# Shaping a helical minibinder against a DUF7674 protein

A histidine projected from one of the target's helices, its ring touched by both helix 1 and helix 2 of the starting binder. Around it lay small and medium hydrophobic side chains, bordered by polar and acidic ones. The target was a DUF7674 domain-containing protein from Actinomycetes, and the binder was a 66-residue minibinder.

Target sequence: MITAATFVDDLLSALPEGNEVVREHLDDQRGELLLHLLMADLLRFGVTAFESARTDEALRTLLFVDRCLAEGDEYVTNAVKVSFVEGYGSGPNEPVSFLTFWPAALRAELGR

Starting binder sequence: MLSRAQAERLVARFWRRFAAPRAGESGEEARERRERVRRRLFGIIIFNPDLSEEEKVELLEAIIAQ

Predicted structure:
């Protein structure tokens, strides 16, 4: 089960490249984990990786976030929905090609 | 799993990050984006089990005032 307490360890096990995202977040938040902001940073990481042709990193980001929906507690799944999924659908000119790689559960959260 | 202080910081920082004006955005586009950001923050605050009902009301009022 993925919780706010285990989130960083679970993330870095699946996506070691996310270490800089976590470190910058903790520096910005004075050592505190504000999961909804970290999850939004993770979305930016995944989009940037995809646009930079680091497709494996982008796909592993999507797989980890999909696992958070399946294995996360209510707090973690709320963060996925409002900070990863809804964060993606709220911006202009977001890459449609990245959406084709989204697992079905994530696409279902985004929209019909 | 947010304390009151953490929730206040989250609201302020989430708003600053996602509701701030963007280049090339019309006034209507900005208004619609701010409304979406408010709805996201409502969901975060209402769903938080560590806040009292009074604390939730105060935070929701602050979000509406944005």
């Amino acid at each position: 089960m993925i919780t706010a307490a285990t989130f960083v360890d679970d993330l870095l096990s699946a996506l070691p490249e996310g270490n800089e995202v976590v470190r910058e977040h903790l520096d910005d938040q004075r050592g505190e984990l504000l999961l909804h902001l970290l999850m939004a940073d993770l979305l930016r990481f995944g989009v940037t990786a995809f646009e930079s042709a680091r497709t494996d990193e982008a796909l592993r980001t999507l797989l980890f976030v999909d696992r958070c929906l399946a294995e996360g507690d209510e707090y973690v799944t709320n963060a996925v929905k409002v900070s990863f999924v809804e964060g993606y659908g709220s911006g202009p000119n977001e890459p449609v090609s990245f959406l084709t790689f989204w697992p079905a559960a994530l696409r279902a959260e985004l929209g019909r | 799993m947010l304390s009151r202080a953490q929730a206040e910081r989250l609201v302020a920082r989430f708003w600053r990050r996602f509701a701030a004006p963007r280049a090339g955005e019309s006034g209507e586009e900005a208004r619609e984006r701010r409304e979406r950001v408010r709805r996201r923050l409502f969901g975060i605050i209402i769903f938080n089990p560590d806040l009292s009902e009074e604390e939730k009301v105060e935070l929701l009022e602050a979000i509406i005032a944005q």

All structures and outcomes described here were predicted by computation, and none was measured in an experiment.

At the start, binder helix 1 ran along the target from Q29 to D41, while helix 2 met a second stretch, from E74 to E86. Each trial was made on the best design so far, called the current lead, and was compared with it.

## Helix 1 beside target L37

Trial 1 tested F14L, which was predicted to weaken binding. In the starting design, F14 on helix 1 rested against target L37. With leucine there, the binder could not be placed on the target with confidence, so there were no reliable new contacts to inspect. Leucine is hydrophobic but lacks a broad, flat ring, and that shape may have mattered here. The starting design remained the current lead.

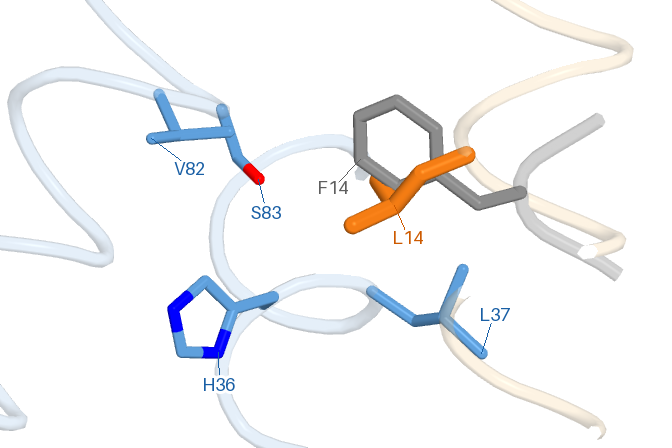
Binder substitution F14L near target H36, L37, V82 and S83, with the old side chain in gray, the new one in orange and target residues in blue. The close-ups each come from a single predicted structure, whose polar contacts are dashed; a bond that most other predictions lack is treated as absent in the text.

In trial 2, the neighboring substitution R13Q was predicted to improve binding. The arginine had hydrogen-bonded to target Q29 and leaned on L37, but its positive charge lay close to that of target R30. Glutamine preserved the hydrogen bond and the L37 contact without carrying a charge. Relief from repulsion was a plausible reason for the gain, although binder R9 now sat near R30 and binder L10 lost touch with target H36. R13Q was carried forward.

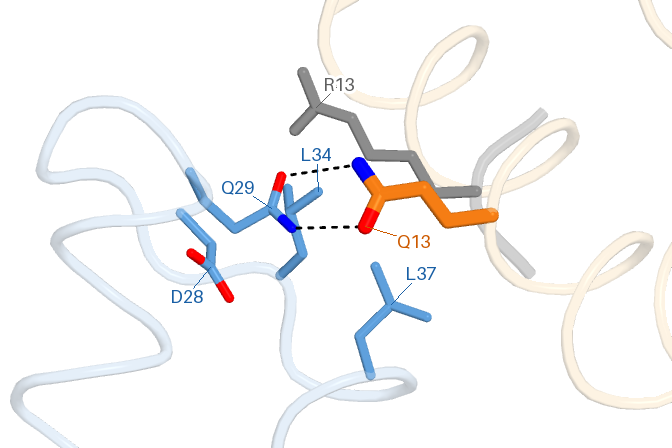
Binder substitution R13Q with target D28, Q29, L34 and L37.

## Helix 2 across from target V82 and N78

Trial 3 paired R36K on helix 2 with Q66R at the binder's C-terminus, and the combination was computed to be favorable. Neither position made a lasting contact with the target before or after, so the contacts did not explain the gain. Since the substitutions arrived together, neither could take the credit alone. Both joined the current lead.

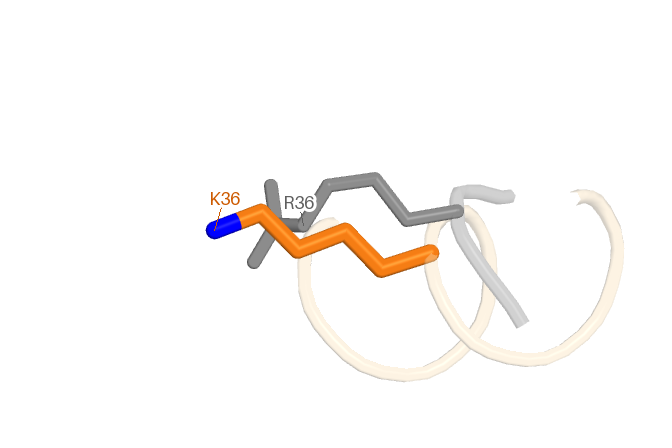
Binder substitution R36K, with no target residue close enough to be drawn.

With I44T in trial 4, predicted binding was greatly reduced. From helix 2, isoleucine had spanned target H36 and V82, linking the two stretches of the site. Threonine reached only H36, and the return of binder L10 to that histidine did not compensate. Both side chains branch close to the backbone, but threonine is shorter and bears a hydroxyl, which probably suited this largely nonpolar spot poorly. I44 stayed.

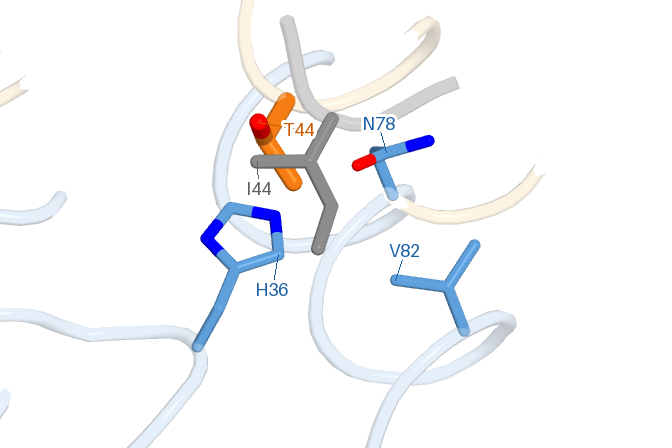
Binder substitution I44T with target H36, N78 and V82.

Trial 5 made R40H, one turn earlier on the same helix, and it was predicted to strengthen binding. Arginine had lain against target V82 and E86 and donated a hydrogen bond to the V82 backbone. Histidine simply rested on V82, while the contacts around it rearranged. Binder F14 shifted from target L37 to H36 and V82, binder F18 reached target S83, and binder I44 let go of V82. The more compact side chain may have let the aromatic rings of helix 1 settle more closely, outweighing the lost hydrogen bond. This design became the current lead.

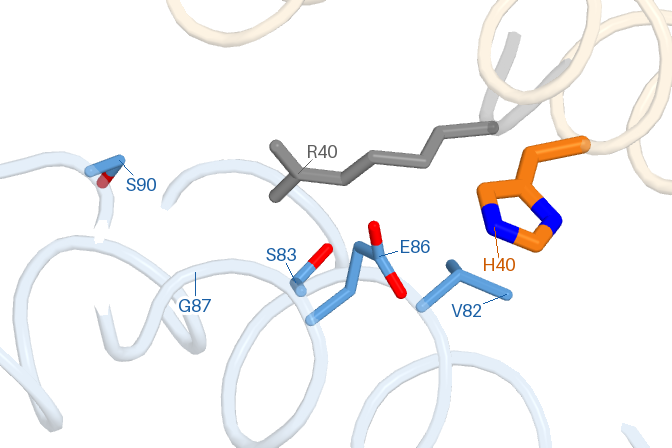
Binder substitution R40H with target V82, S83, E86, G87 and S90.

G43K, in trial 6, was expected to hurt binding badly. The glycine on helix 2 had made no persistent contact, and the lysine only grazed target N78 and E86, forming no salt bridge. Meanwhile, binder F14, R17 and F18 lost their contacts with target H36, A40 and S83, respectively. A long side chain where there had been none may have nudged the binder out of its close fit. Glycine was retained.

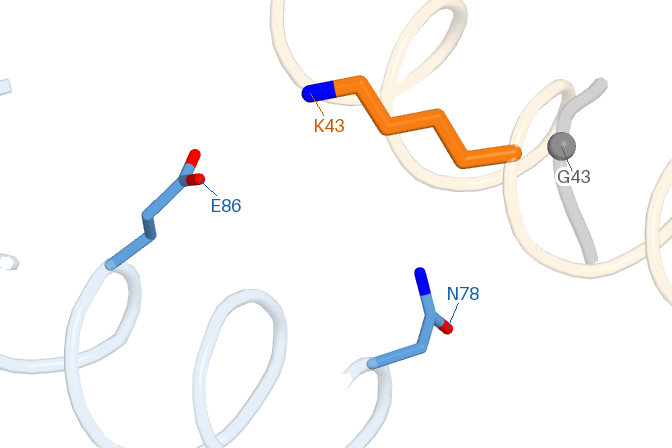
Binder substitution G43K with target N78 and E86.

Trial 7 introduced F47P farther along helix 2, a substitution computed to be highly unfavorable. F47 had touched target E74 and N78 in the starting design, but it had no stable contact in the current lead, and proline made none either. The losses appeared at binder F18, which parted from target S83 and G87. Proline cannot donate the backbone hydrogen bond that a helix relies on, so a distortion spreading through the binder was a likely cause. The substitution was dropped.

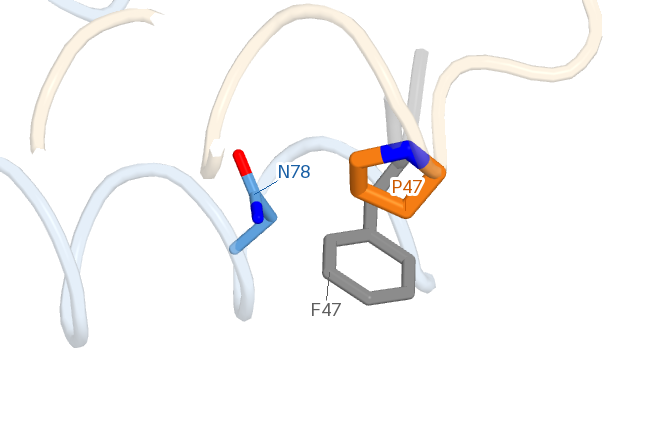
Binder substitution F47P near target N78, with the old binder laid onto the new pose.

## The contact face of helix 1

In trial 8, Q13N was predicted to impair binding severely. Glutamine had hydrogen-bonded to target Q29 while touching L37, and asparagine kept only the L37 contact. Binder F14 also slid from target V82 back to L37, and binder F18 lost target S83 and G87. Asparagine offers the same amide on a chain one carbon shorter. Since both arginine and glutamine had bonded to Q29, reach seemed to be what it lacked. The current lead kept Q13.

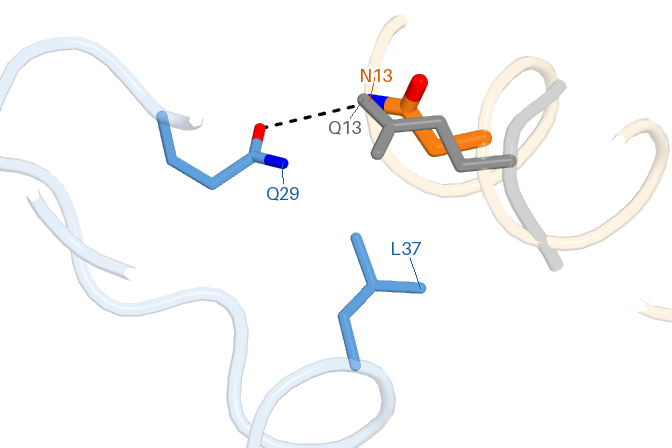
Binder substitution Q13N with target Q29 and L37.

Trial 9 tested F14Y, and predicted binding was improved. Phenylalanine had been nestled against target H36 and V82, and tyrosine exchanged those contacts for a hydrogen bond to the V82 backbone. Binder F18 and K36 also came to lie against target E86. Unlike the leucine tried earlier, tyrosine retained the ring and added a hydroxyl at its tip, which may have anchored helix 1 to the far side of the site. F14Y was carried forward.

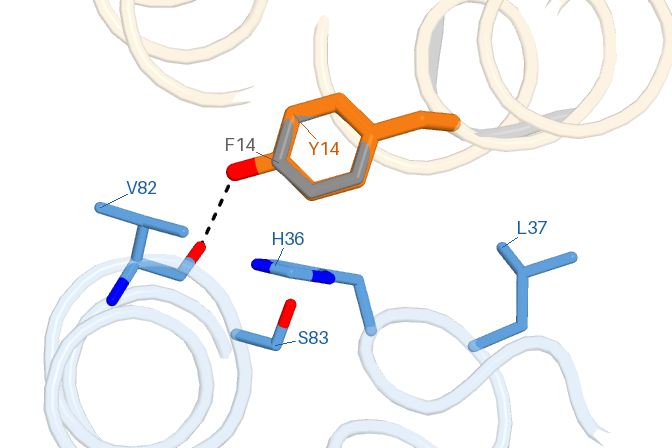
Binder substitution F14Y with target H36, L37, V82 and S83.

After R17K in trial 10, predicted binding was essentially unchanged. Arginine and lysine each lay across target A40 and formed a salt bridge with D41. A positive charge on a long hydrocarbon stem appeared to be enough at this helix 1 position, whichever residue supplied it. The current lead kept R17.

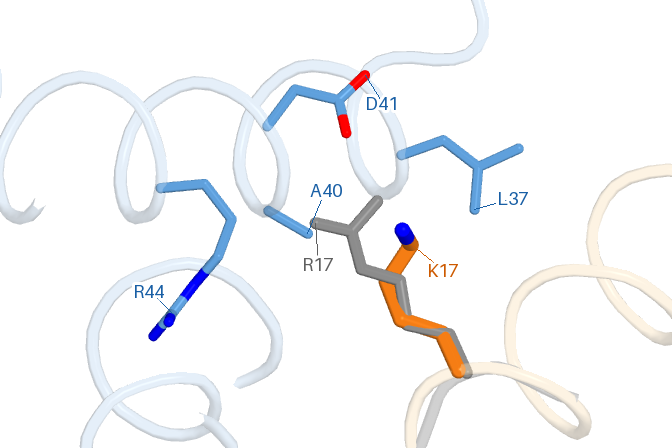
Binder substitution R17K with target L37, A40, D41 and R44.

Next door, F18Q in trial 11 was predicted to weaken binding. The phenylalanine ring had fitted among target A40, S83, E86 and G87, whereas glutamine merely brushed A40. Binder R17 also shifted from target A40 to L37. Small residues such as alanine, serine and glycine leave room for a large ring to lie close, and a flexible, polar amide probably filled that space less well. F18 stayed.

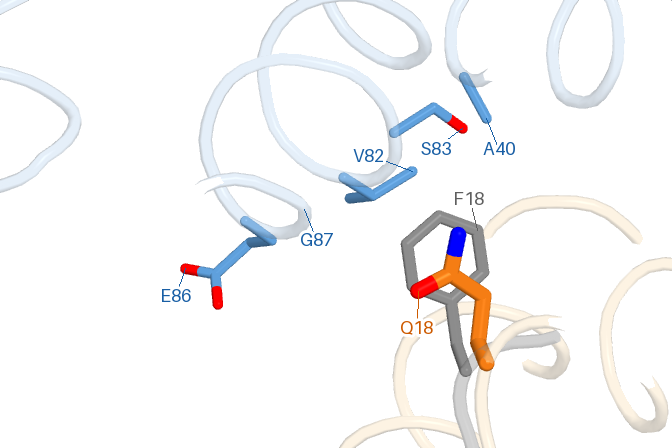
Binder substitution F18Q with target A40, V82, S83, E86 and G87.

## The acidic rim and its neighbors

Trial 12 combined M1L in the N-terminal loop with R9M on helix 1, leaving predicted binding about the same. Leucine rested on target Y75 just as methionine had. At position 9, the salt bridge with target E32 gave way to contacts with Q29 and L34. The new packing may have offset the lost charge pair, though the separate effects of the substitutions were unknown. Neither was kept.

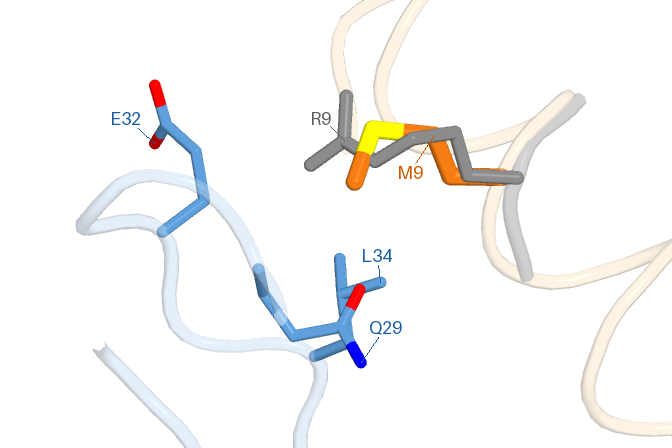
Binder substitution R9M with target Q29, E32 and L34.

In trial 13, K36E was computed to be unfavorable. Although it had first appeared without a target partner, this helix 2 lysine now lay against target E86 and formed a salt bridge with it. Glutamate removed that pairing and set one negative charge beside another. Turning attraction into repulsion was the simplest explanation, and the current lead kept K36.

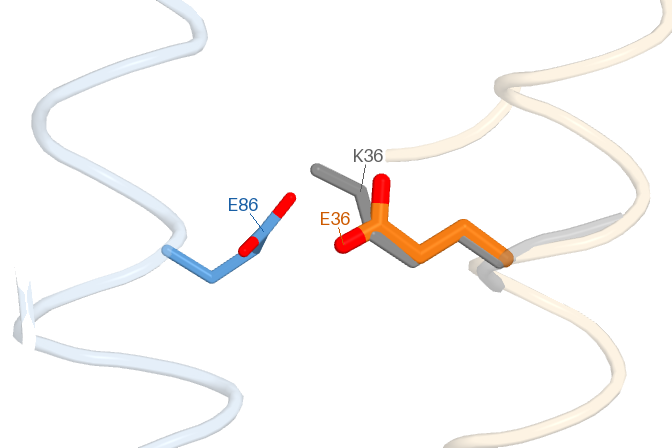
Binder substitution K36E with target E86.

Trial 14 made R17A and F18R together on helix 1, and the pair was expected to hurt binding greatly. Alanine gave up both the contact with target A40 and the salt bridge with D41. The new arginine at position 18 touched target S83 and hydrogen-bonded to its backbone, but lost the ring's contacts with A40, E86 and G87. Binder R22 gained a hydrogen bond to the backbone of target S90. These bonds apparently could not replace the lost packing and charge pairing, though the blame could not be divided between the substitutions. Both were discarded.

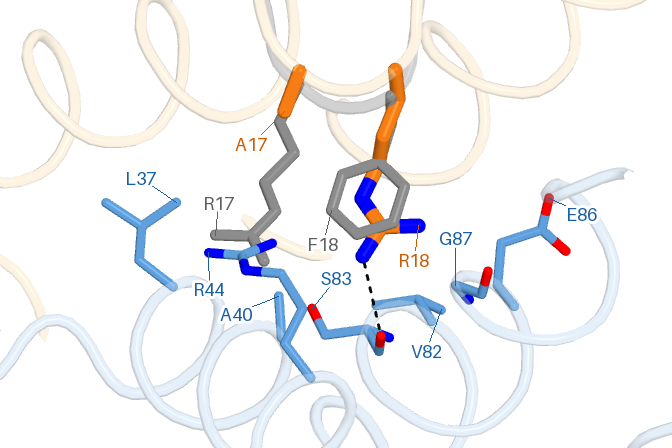
Binder substitutions R17A and F18R with target residues including A40, S83, E86 and G87.

Q13R and K36R, combined in trial 15, were predicted to impair binding. Arginine at position 13 maintained the hydrogen bond to target Q29 and the contact with L37, but brought a positive charge back beside target R30. Arginine at position 36 preserved the salt bridge with target E86 without lying as snugly against it, and binder Y14 picked up target H36. In light of trial 2, repulsion from R30 was a reasonable suspect, but this pair alone could not establish it. The current lead stood.

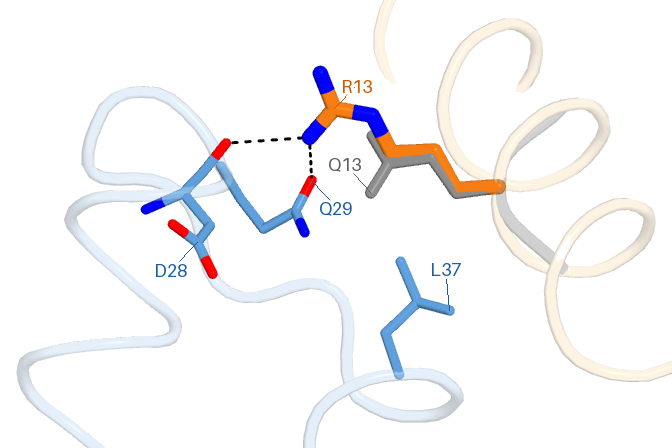
Binder substitution Q13R with target D28, Q29 and L37.

Trial 16 tested K36R alone, and predicted binding was effectively unchanged. The salt bridge with target E86 survived, although lysine's close packing did not. Binder H40 gained a hydrogen bond to E86, and binder R22 gained one to its backbone. Either basic residue seemed acceptable in this setting, which pointed to Q13R as the likely liability in the previous trial. K36 was retained.

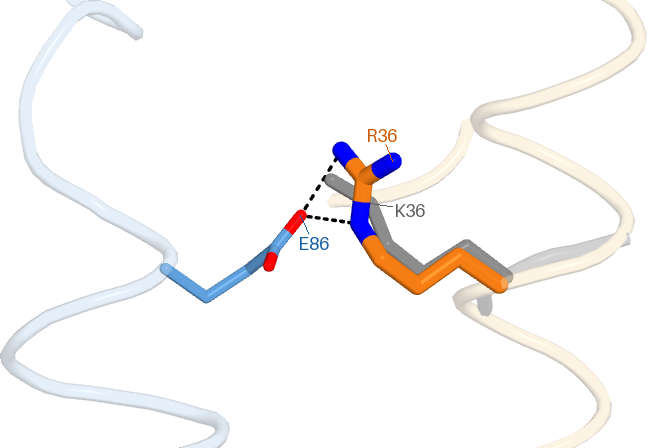
Binder substitution K36R with target E86.

R9P, in trial 17, was predicted to weaken binding sharply. The salt bridge with target E32 vanished and proline found no lasting partner, although binder Y14 gained a contact with target H36. Losing the same salt bridge had been tolerated in the design carrying methionine here. That suggested the larger problem was proline's disruption of helix 1, perhaps together with its lack of replacement contacts. The substitution was not kept.

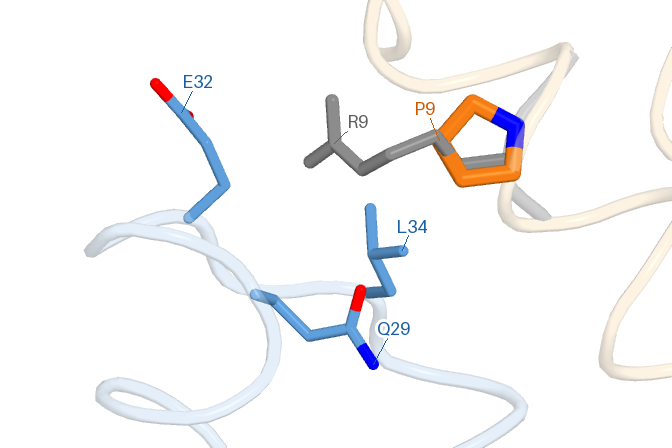
Binder substitution R9P with target Q29, E32 and L34.

## The whole interface

The best design overall was the one from trial 9, carrying R13Q, F14Y, R36K, R40H and Q66R. Its predicted binding was greatly improved over the start, and its interface was modelled with confidence.

Final binder sequence: MLSRAQAERLVAQYWRRFAAPRAGESGEEARERREKVRRHLFGIIIFNPDLSEEEKVELLEAIIAR

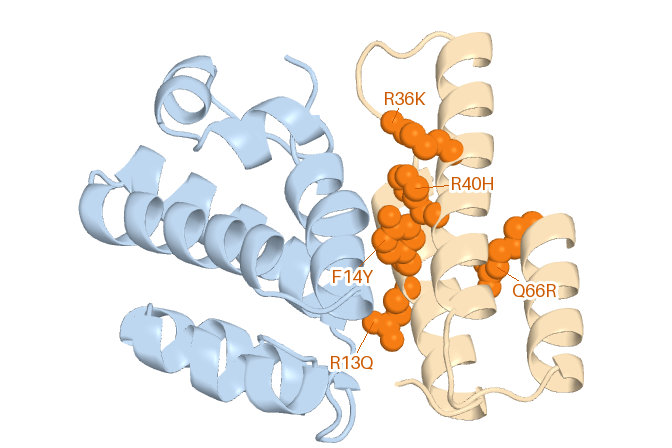
The final complex, with the target in pale blue, the binder in pale orange and the side chains that differ from the start as orange spheres.

For this target, the predictions favored aromatic residues on binder helix 1: tyrosine at 14 to bond with the target's V82 backbone, and phenylalanine at 18 to cover the patch around target A40, S83 and G87. Position 13 did best with glutamine, long enough to reach target Q29 and uncharged beside R30. On helix 2, they favored a compact histidine at 40 against target V82 and a hydrophobic isoleucine at 44 against target H36.

At the rim, the predictions favored positive charges at binder positions 17 and 36, facing target D41 and E86, with lysine and arginine serving about equally. The salt bridge from binder R9 to target E32 appeared more replaceable. They argued against like charges near target R30 or E86, smaller polar replacements for binder F18 or I44, lysine in place of binder G43, and proline within either contact helix, even at a position that was not touching the target.